Mutating an antibody Fv against a bacterial DUF736 domain-containing protein

The site on this bacterial DUF736 domain-containing protein poses a mixed chemical problem. Its loops are rich in carboxylates, which are costly to pull out of water without a partner, while the neighboring strands carry aromatic and aliphatic side chains among charges of both signs. An antibody has to deal with both kinds of surface in one footprint.

Target sequence: MATIGTFTSTENGFTGSIRTLALNVKARISRVENPSDKGPQFRVYAGSVELGAAWQKTSEQGRDYLSVKLDDPSFPAPIYATLAEVEGEDGLQLIWSRPNRD

Starting Fv: VH: EVQLVQSGAEVKKPGSSVKVSCKASGYSFSNSAISWVRQAPGQGLEWMGEINLLYGTTYYAQKFQGRVTITADESTSTAYMELSSLRSEDTAVYYCARRELGDDPLYYWGQGTLVTVSS VL: NFMLTQPHSVSESPGKTVTISCTRSSGSIKRQGVQWYQQRPGSAPTTVIYRNDKRSSGVPDRFSGSIDSSSNSASLTISGLKTEDEADYYCQSINKFTGIYVFGGGTKLTVL

The predicted pose of the binder on its target:
């Protein structure tokens, strides 16, 4: 697992940056107006490019987070990450995890 | 000056619905959010939900999800809260309160609307 | 979601200092933010402190807000207590992931 971004809250979601070896962008996580029951609550943008979506989740310990999926034709595979509070860190951290199974 | 004026007191029977209005006067209705907060007699403040007037999004406390609907009419600068399937424990003063976008506090409050639910 | 826990009541003499606590059950109270409201009987609440430690316009500087990150709690401190400070005080916080606001149970301040 690795931290690939940092974000702060805004009126309509979150704003921050995403940094990997191949990706270094300012990003917005914007709340979806009237989301469907199973659809994402947020979409992720870099400028005008839609990078992905996020689903609001609650852990077994009662902590809220976003489950983030980033996908673009230039990616060899989708990027899965969690946006959450991390003890001792300023702001919200975007934490990358590699899926165990397909 | 920003003012929030609410509709008058109502007496309702169990099982019915109530719709409380909150008319804003002043600057920038569409650049704000309106929360609804209730207070049962002798009890504390309870947040019910909010409408963000810039983005059109609504948020509801889990306790009221499915029973509360918050709407707004920009042309009349009026927000509404409708609570359905009323019970005696819904007897309370219902407040609307304005939050400025980009900020946290509920800074401007309406005068409150007493809703009494009795058989 | 989360709860905010306040003492039911506090009391202190005029001229003294009182502190009202507010503990958040989950999620960082510091990052999510806390507001403090004063309410007198028959009146709507008014904002005293917002964004953890900022005084609302017209609030005397003897009112202050603070955060203790280790206990995930906030405090409202009122120094130089006056009889006019007697009121109910509520803390409030938000879950910025869900947009949900929560009030504490309220604290009745008595000035004896």
């Amino acid at each position: 697992m690795a931290t690939i971004g940092t974000f702060t809250s805004t009126e309509n979601g979150f704003t921050g940056s995403i940094r990997t070896l191949a990706l270094n962008v300012k990003a917005r996580i914007s709340r979806v107006e009237n989301p469907s029951d199973k659809g994402p609550q947020f979409r992720v943008y870099a400028g005008s490019v839609e990078l992905g979506a996020a689903w609001q989740k609650t852990s077994e310990q009662g902590r809220d987070y976003l489950s983030v999926k980033l996908d673009d034709p230039s990616f060899p595979a989708p990027i899965y990450a969690t946006l959450a509070e991390v003890e001792g860190e300023d702001g919200l951290q975007l934490i990358w995890s590699r899926p165990n199974r397909d | 000056e920003v003012q929030l004026v609410q509709s008058g007191a109502e007496v309702k029977k169990p099982g019915s619905s109530v719709k409380v209005s909150c008319k804003a006067s002043g600057y920038s209705f569409s650049n704000s959010a309106i929360s609804w907060v209730r207070q049962a007699p002798g009890q504390g403040l309870e947040w019910m939900g909010e409408i963000n007037l810039l983005y059109g999004t609504t948020y509801y406390a889990q306790k009221f999800q499915g029973r509360v609907t918050i709407t707004a009419d920009e042309s009349t600068s009026t927000a509404y809260m409708e609570l359905s399937s009323l019970r005696s424990e819904d007897t309370a003063v219902y407040y609307c309160a304005r939050r400025e976008l980009g900020d946290d506090p509920l800074y401007y409050w309406g005068q409150g609307t007493l809703v009494t639910v009795s058989s | 979601n989360f709860m905010l826990t306040q003492p039911h009541s506090v009391s202190e003499s005029p001229g003294k200092t009182v502190t009202i606590s507010c503990t958040r059950s989950s999620g960082s109270i510091k990052r999510q933010g806390v507001q403090w409201y004063q309410q007198r009987p028959g009146s709507a609440p008014t904002t005293v402190i917002y964004r953890n430690d900022k005084r609302s316009s017209g609030v005397p500087d003897r009112f202050s807000g603070s955060i203790d990150s280790s206990s995930n709690s906030a405090s409202l401190t009122i120094s130089g207590l006056k009889t006019e400070d007697e009121a109910d005080y509520y803390c409030q916080s938000i879950n910025k992931f869900t947009g949900i606001y929560v009030f504490g149970g309220g604290t009745k301040l008595t000035v004896l």

All structures and effects on binding described here came from computational prediction, and none from a laboratory test. Residues are numbered sequentially along each chain, without an antibody numbering scheme.

In the starting model, VH gathered around target E11, with N52 and Y55 from CDR-H2 and R99, L101 and G102 from CDR-H3. VL CDR-L3 lay against the strands around target F14, D64 and L66, and CDR-L1 met the target loop running from E85 to G91. A script chose the mutations, and each candidate was built on and compared with the best design up to that point, called the parent sequence.

1. As a result of VL R31I, predicted affinity rose sharply. This CDR-L1 arginine had rested against target E85 and hydrogen bonded to the backbone of target V86 and E89. Isoleucine kept only the E85 contact, but VL K30 gained a salt bridge to target D90 and VL K96 a hydrogen bond to target S9. A compact nonpolar side chain may have let the loop settle so that its neighbor could reach D90, apparently a good trade for the arginine's hydrogen bonds. This candidate became the parent sequence.

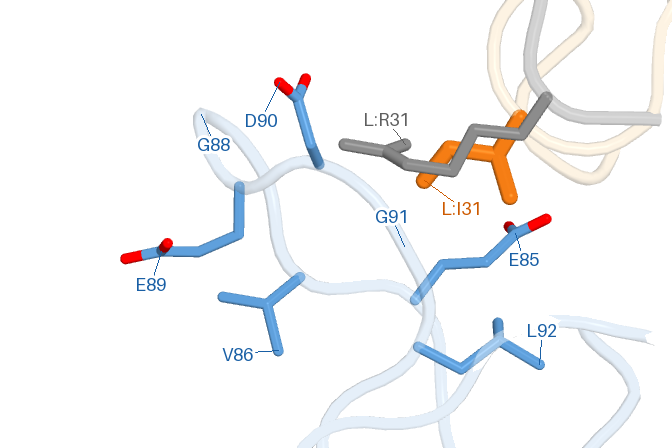
VL R31I beside target E85, V86, E89 and D90, with the old side chain in gray, the new one in orange and target residues in blue. Only one of the repeated predictions is pictured each time, with dashes for its possible hydrogen bonds; the text counts only contacts that most of the models share.

2. With VH D104K/VL K30R, the complex was predicted to form more readily. In CDR-L1, arginine kept the salt bridge to target D90 and added a hydrogen bond to the backbone of target E89, as a guanidinium group with several donors can. VH position 104 in CDR-H3 had no consistent target contact before or after, although the charge reversal might have suited an acidic surface from a distance. The two contributions could not be separated, and both mutations were carried forward.

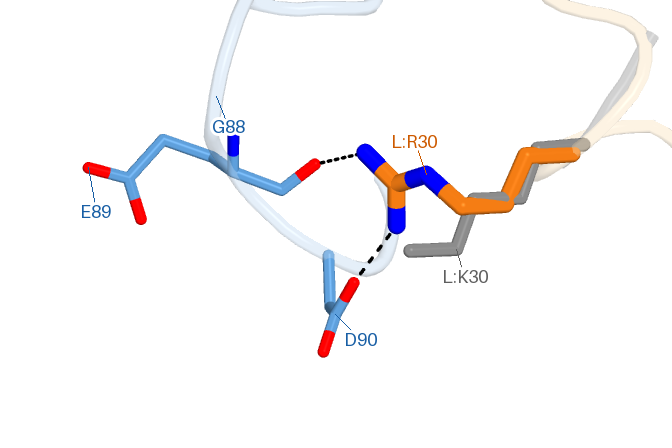
VL K30R beside target G88, E89 and D90.

3. When the binder took on VH R99E/L101N, its predicted engagement was severely impaired. In the parent sequence, these CDR-H3 residues both served target E11, the arginine through a salt bridge and the leucine through packing. The candidate could not be placed reliably on the target, so its contacts were unknown. Facing one carboxylate with another was a plausible cause, though losing the leucine could also have mattered. Neither mutation was kept.

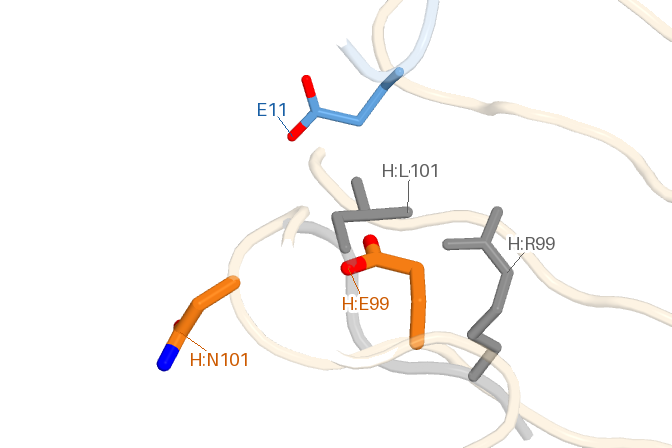
VH R99E/L101N with target E11.

4. VL K96Q/F97Q caused a large loss of predicted affinity. In CDR-L3 of the parent sequence, K96 lay against target S9 and hydrogen bonded to it, while F97 nestled among target F14, D64, Y65, L66, L83 and L92. Both used their backbones to bond to target R31. No trustworthy binding mode emerged for the candidate. Glutamine was probably a poor substitute for a phenyl ring in that largely nonpolar patch, but this pair could not isolate the effect. The parent sequence stayed.

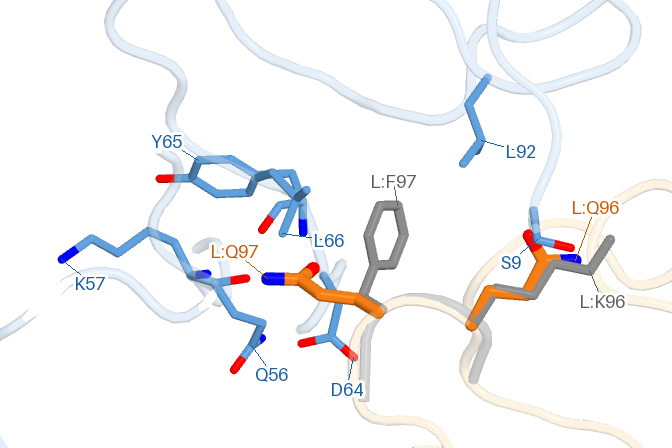
VL K96Q/F97Q overlaid on the parent pose, with target S9, D64, Y65, L66 and L92.

5. After VL K96H, the complex was expected to form about as readily as before. Histidine gave up the hydrogen bond to target S9 but packed against both S9 and F14, and its backbone still bonded to target R31. Elsewhere, VH G102 lost its bond to target E11, and VL F97 lost contact with target L83. The new ring packing may have offset these losses, and lysine itself seemed dispensable here. The mutation was not adopted.

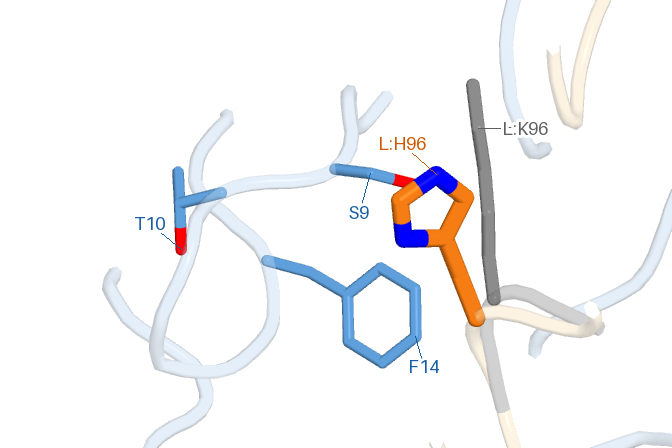
VL K96H beside target S9, T10 and F14.

6. With VL S28G, modelled engagement was essentially preserved. This CDR-L1 position bonded to target E85 through its backbone, and glycine did the same, which probably explained why the hydroxyl could go. The contact between VL F97 and target L83 disappeared without evident cost. The parent sequence kept its serine.

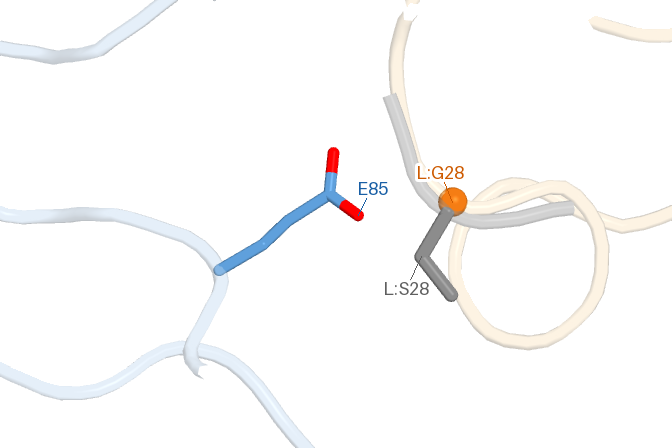
VL S28G with target E85.

7. As a result of VL G99L, predicted affinity was neither gained nor lost to any clear degree. The CDR-L3 glycine had only grazed target R31, whereas leucine packed against it, and VL S28 picked up packing on target E85. However, VH Y59 lost both its hydrogen bond and its packing with target R31, and VL F97 lost target L83. It looked like an exchange of one partner of the target arginine for another, and it was not carried forward.

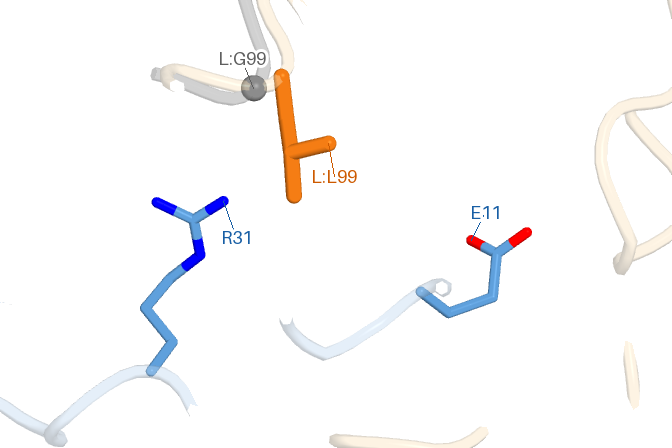
VL G99L near target E11 and R31.

8. When the binder underwent VH R99K, the complex was predicted to form far less readily. Lysine kept the positive charge in CDR-H3, yet the salt bridge to target E11 vanished and the lysine found no other lasting contact. Added packing of VL N95 on target D64 did not compensate. Since this was a single mutation, it was good evidence that charge alone was insufficient, probably because the bridge needed arginine's reach and flat, two-pronged head. Arginine was retained.

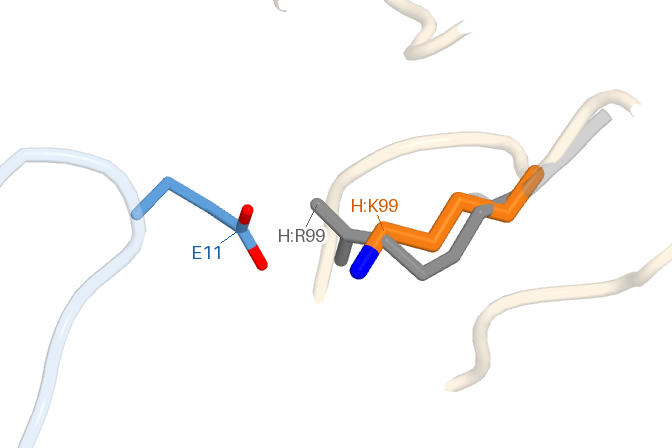
VH R99K with target E11.

9. Once the binder carried VH N52K/VL F97N, its computed engagement was badly impaired. The parent's VH N52 in CDR-H2 had hydrogen bonded to target E11, and VL F97 had covered the patch around target F14, L66 and L92. The candidate's placement was too uncertain for contacts to be read. A small amide probably could not replace the ring, and lysine may have been too long for the crowded surroundings of E11, despite its complementary charge. Both mutations were dropped.

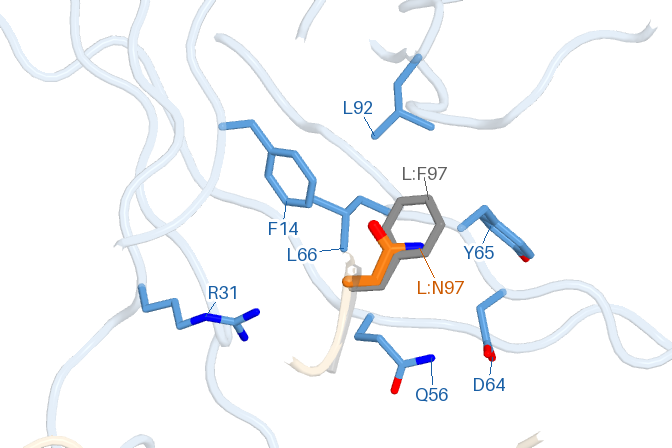
VL F97N overlaid on the parent pose, with target F14, D64, Y65, L66 and L92.

10. Following VH L101F/VL N95D, much predicted affinity was lost. In CDR-L3, a hydrogen bond from asparagine to target D64 gave way to two carboxylates in close contact. The VH phenylalanine packed on target E11 as leucine had, but VH G102 lost its bond to that glutamate and VH N52 shifted to bonding with its backbone. Repulsion at D64 and disturbance around E11 were both credible causes, and the parent sequence was unchanged.

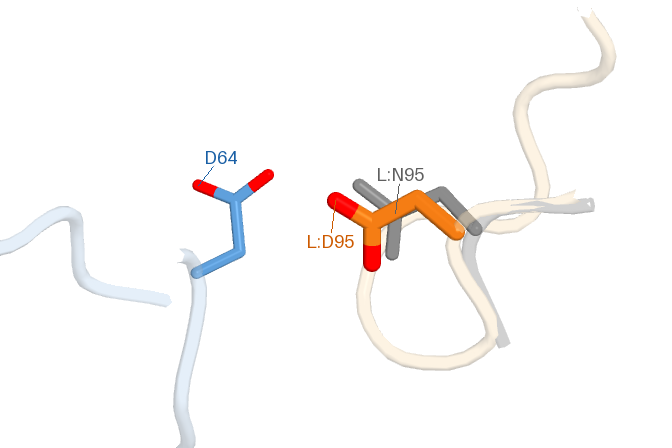
VL N95D with target D64.

11. With VL S26L, the modelled complex formed about as readily as the parent's. Serine in CDR-L1 had scarcely reached target G62, and leucine packed against it with no other change in contacts. A glycine offers little surface to bury, which may be why the added contact brought no clear benefit. The leucine was not kept.

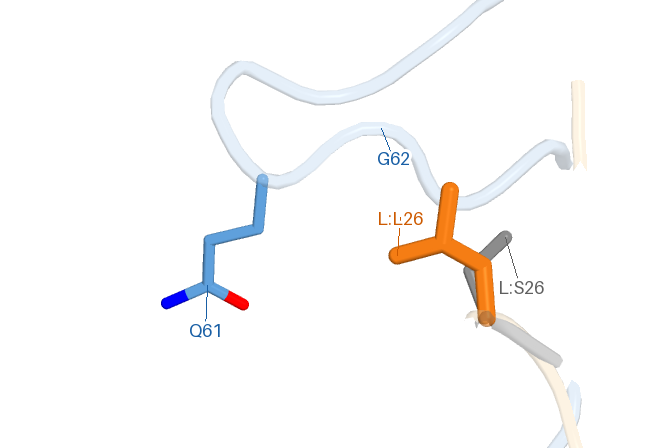
VL S26L beside target Q61 and G62.

12. When the binder took on VL I31R/F97Y, predicted engagement was greatly impaired. The restored arginine still touched target E85 and bonded to the backbone of target E89 and G91, but VL R30 lost both its E89 bond and its D90 salt bridge, and VL S28 lost its bond to E85. Together with candidate 1, this suggested that arginine at VL position 31 competed with its neighbor for the acidic loop. Tyrosine kept the phenylalanine's contacts except target L83, and its share of the loss was unresolved. The pair was discarded.

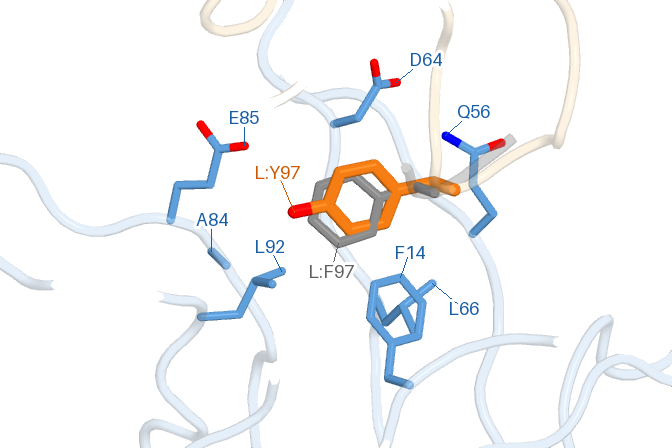
VL F97Y among target F14, Q56, D64, L66 and L92.

13. As a result of VL S26Y/F97Y, predicted affinity fell. VL Y26 packed on target G62, much as leucine had done harmlessly in candidate 11, while VL Y97 again held all the ring's contacts but target L83. That cast suspicion on Y97, whose hydroxyl might have been costly to bury in nonpolar surroundings, although a penalty from the bulky Y26 was not excluded. The parent sequence stood.

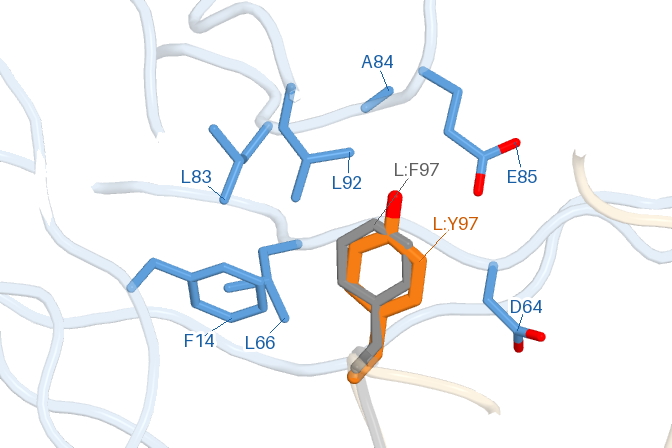
VL F97Y among target F14, D64, L66, L83 and L92.

14. After VH D103S/VL F97Y, the complex was expected to form much less readily. VH D103 in CDR-H3 had only brushed target E11, whereas VL F97 had been extensively packed, and the candidate yielded no dependable pose to compare. The candidates containing F97Y had each fared worse with a different companion mutation, which suggested a preference for phenylalanine without isolating it. The aspartate might also have helped shape its own loop. Neither mutation was adopted.

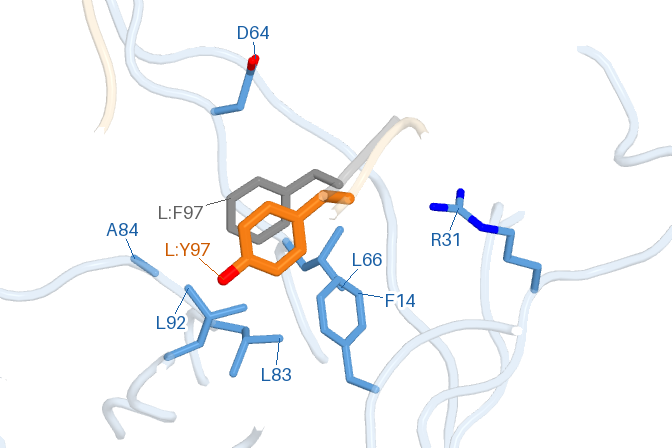
VL F97Y overlaid on the parent pose, with target F14, R31, L66, L83 and L92.

15. With VH R99Y/D103G, modelled engagement was heavily impaired. Neither new CDR-H3 residue held a stable target contact. Target E11 lost its salt bridge, along with the hydrogen bonds from VH N52 and G102 and the packing from VH Y55. A neutral ring could not replace the ion pair, and glycine may also have loosened the loop. The parent sequence was retained.

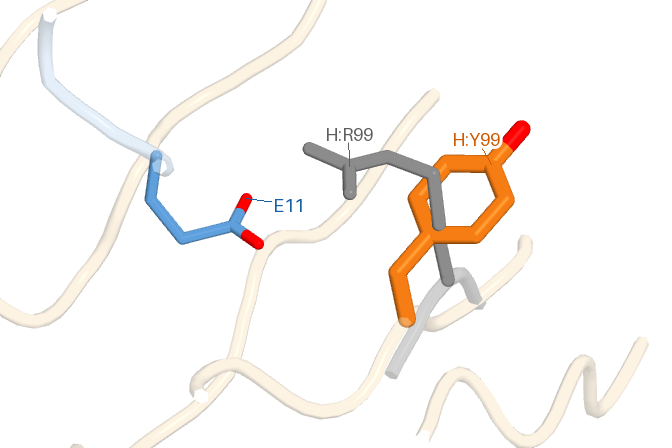
VH R99Y with target E11.

16. VL K96P cost a great deal of predicted affinity. Proline made only glancing contact with target S9, F14 and R31, losing lysine's hydrogen bond to S9 and its backbone bond to R31. The effect spread to CDR-L1, where VL R30 lost its bond to target E89 and VL I31 its packing on target E85. Because histidine had been tolerated here, proline's constraint on the CDR-L3 backbone was a likelier cause than the missing amine. The mutation was rejected.

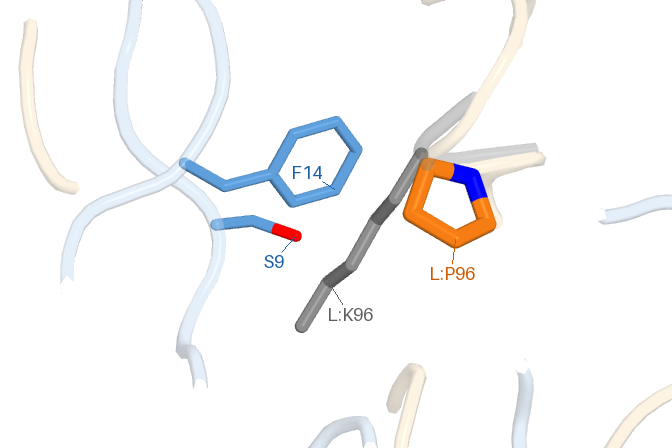
VL K96P beside target S9 and F14.

17. When the binder underwent VH Y107D/VL G99M, the complex was predicted to form more readily. Methionine packed on target R31, which glycine had hardly reached. VH Y59 lost its hydrogen bond to that arginine but, unlike in candidate 7, kept its packing, and VL F97 lost target L83. A flexible, unbranched side chain may have shared the arginine better than leucine did. VH position 107 in CDR-H3 had no persistent target contact in either form, but an indirect contribution remained possible, so methionine could not take sole credit. Both mutations entered the parent sequence.

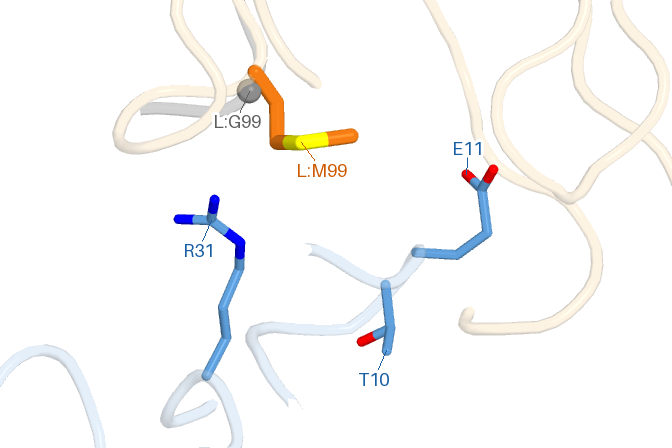
VL G99M near target T10, E11 and R31.

18. When the binder took on VH G102N, its predicted engagement was roughly preserved. Asparagine made the same backbone hydrogen bond to target E11 as glycine had, so this part of CDR-H3 apparently accepted the side chain without profiting from it. Glycine stayed.

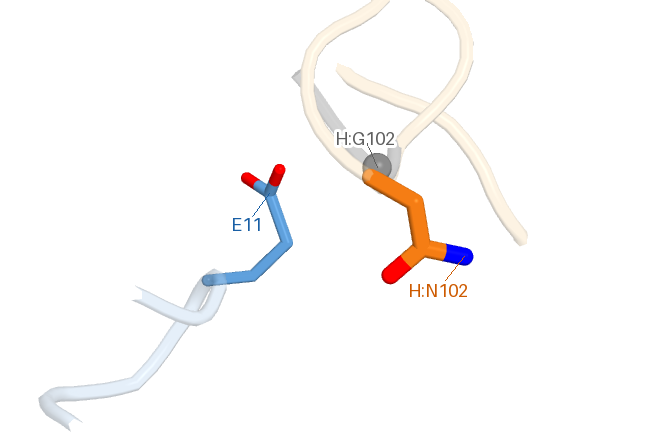
VH G102N with target E11.

The best design overall was candidate 17, carrying VH D104K/Y107D and VL K30R/R31I/G99M. It was predicted to bind far better than the starting Fv, and its interface was modelled with confidence.

Final Fv: VH: EVQLVQSGAEVKKPGSSVKVSCKASGYSFSNSAISWVRQAPGQGLEWMGEINLLYGTTYYAQKFQGRVTITADESTSTAYMELSSLRSEDTAVYYCARRELGDKPLDYWGQGTLVTVSS VL: NFMLTQPHSVSESPGKTVTISCTRSSGSIRIQGVQWYQQRPGSAPTTVIYRNDKRSSGVPDRFSGSIDSSSNSASLTISGLKTEDEADYYCQSINKFTMIYVFGGGTKLTVL

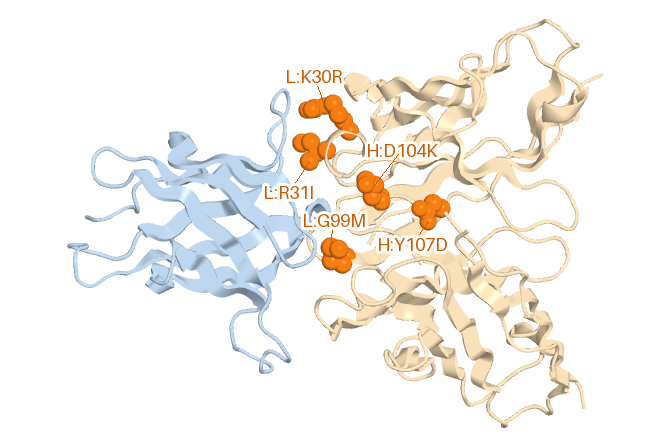
The whole final complex, with the target in pale blue, the binder in pale orange and side chains that differ from the start as orange spheres.

For this target, the predictions favored three anchors. The first was arginine at VH 99 bridging to target E11, surrounded by VH N52, Y55, L101 and the backbone of position 102. The second was phenylalanine at VL 97 on the patch around target F14, L66 and L92, flanked by a neutral hydrogen bonding residue at VL 95 for target D64 and by lysine or histidine at VL 96. The third was CDR-L1 on the acidic loop, with compact, nonpolar isoleucine at VL 31 against target E85 and a cation at VL 30 reaching target D90. Methionine at VL 99 against target R31 was also favored, though only as part of a pair of mutations.

The predictions argued against replacing VH R99, even with lysine, and against proline at VL 96 or arginine at VL 31. On the weaker evidence of paired mutations, they also disfavored an acid facing target E11 or D64, and an amide or phenol side chain at VL 97. The single mutations at VL 26, VL 28 and VH 102 made little predicted difference, as might be expected where a position only skirts the target or bonds through its backbone.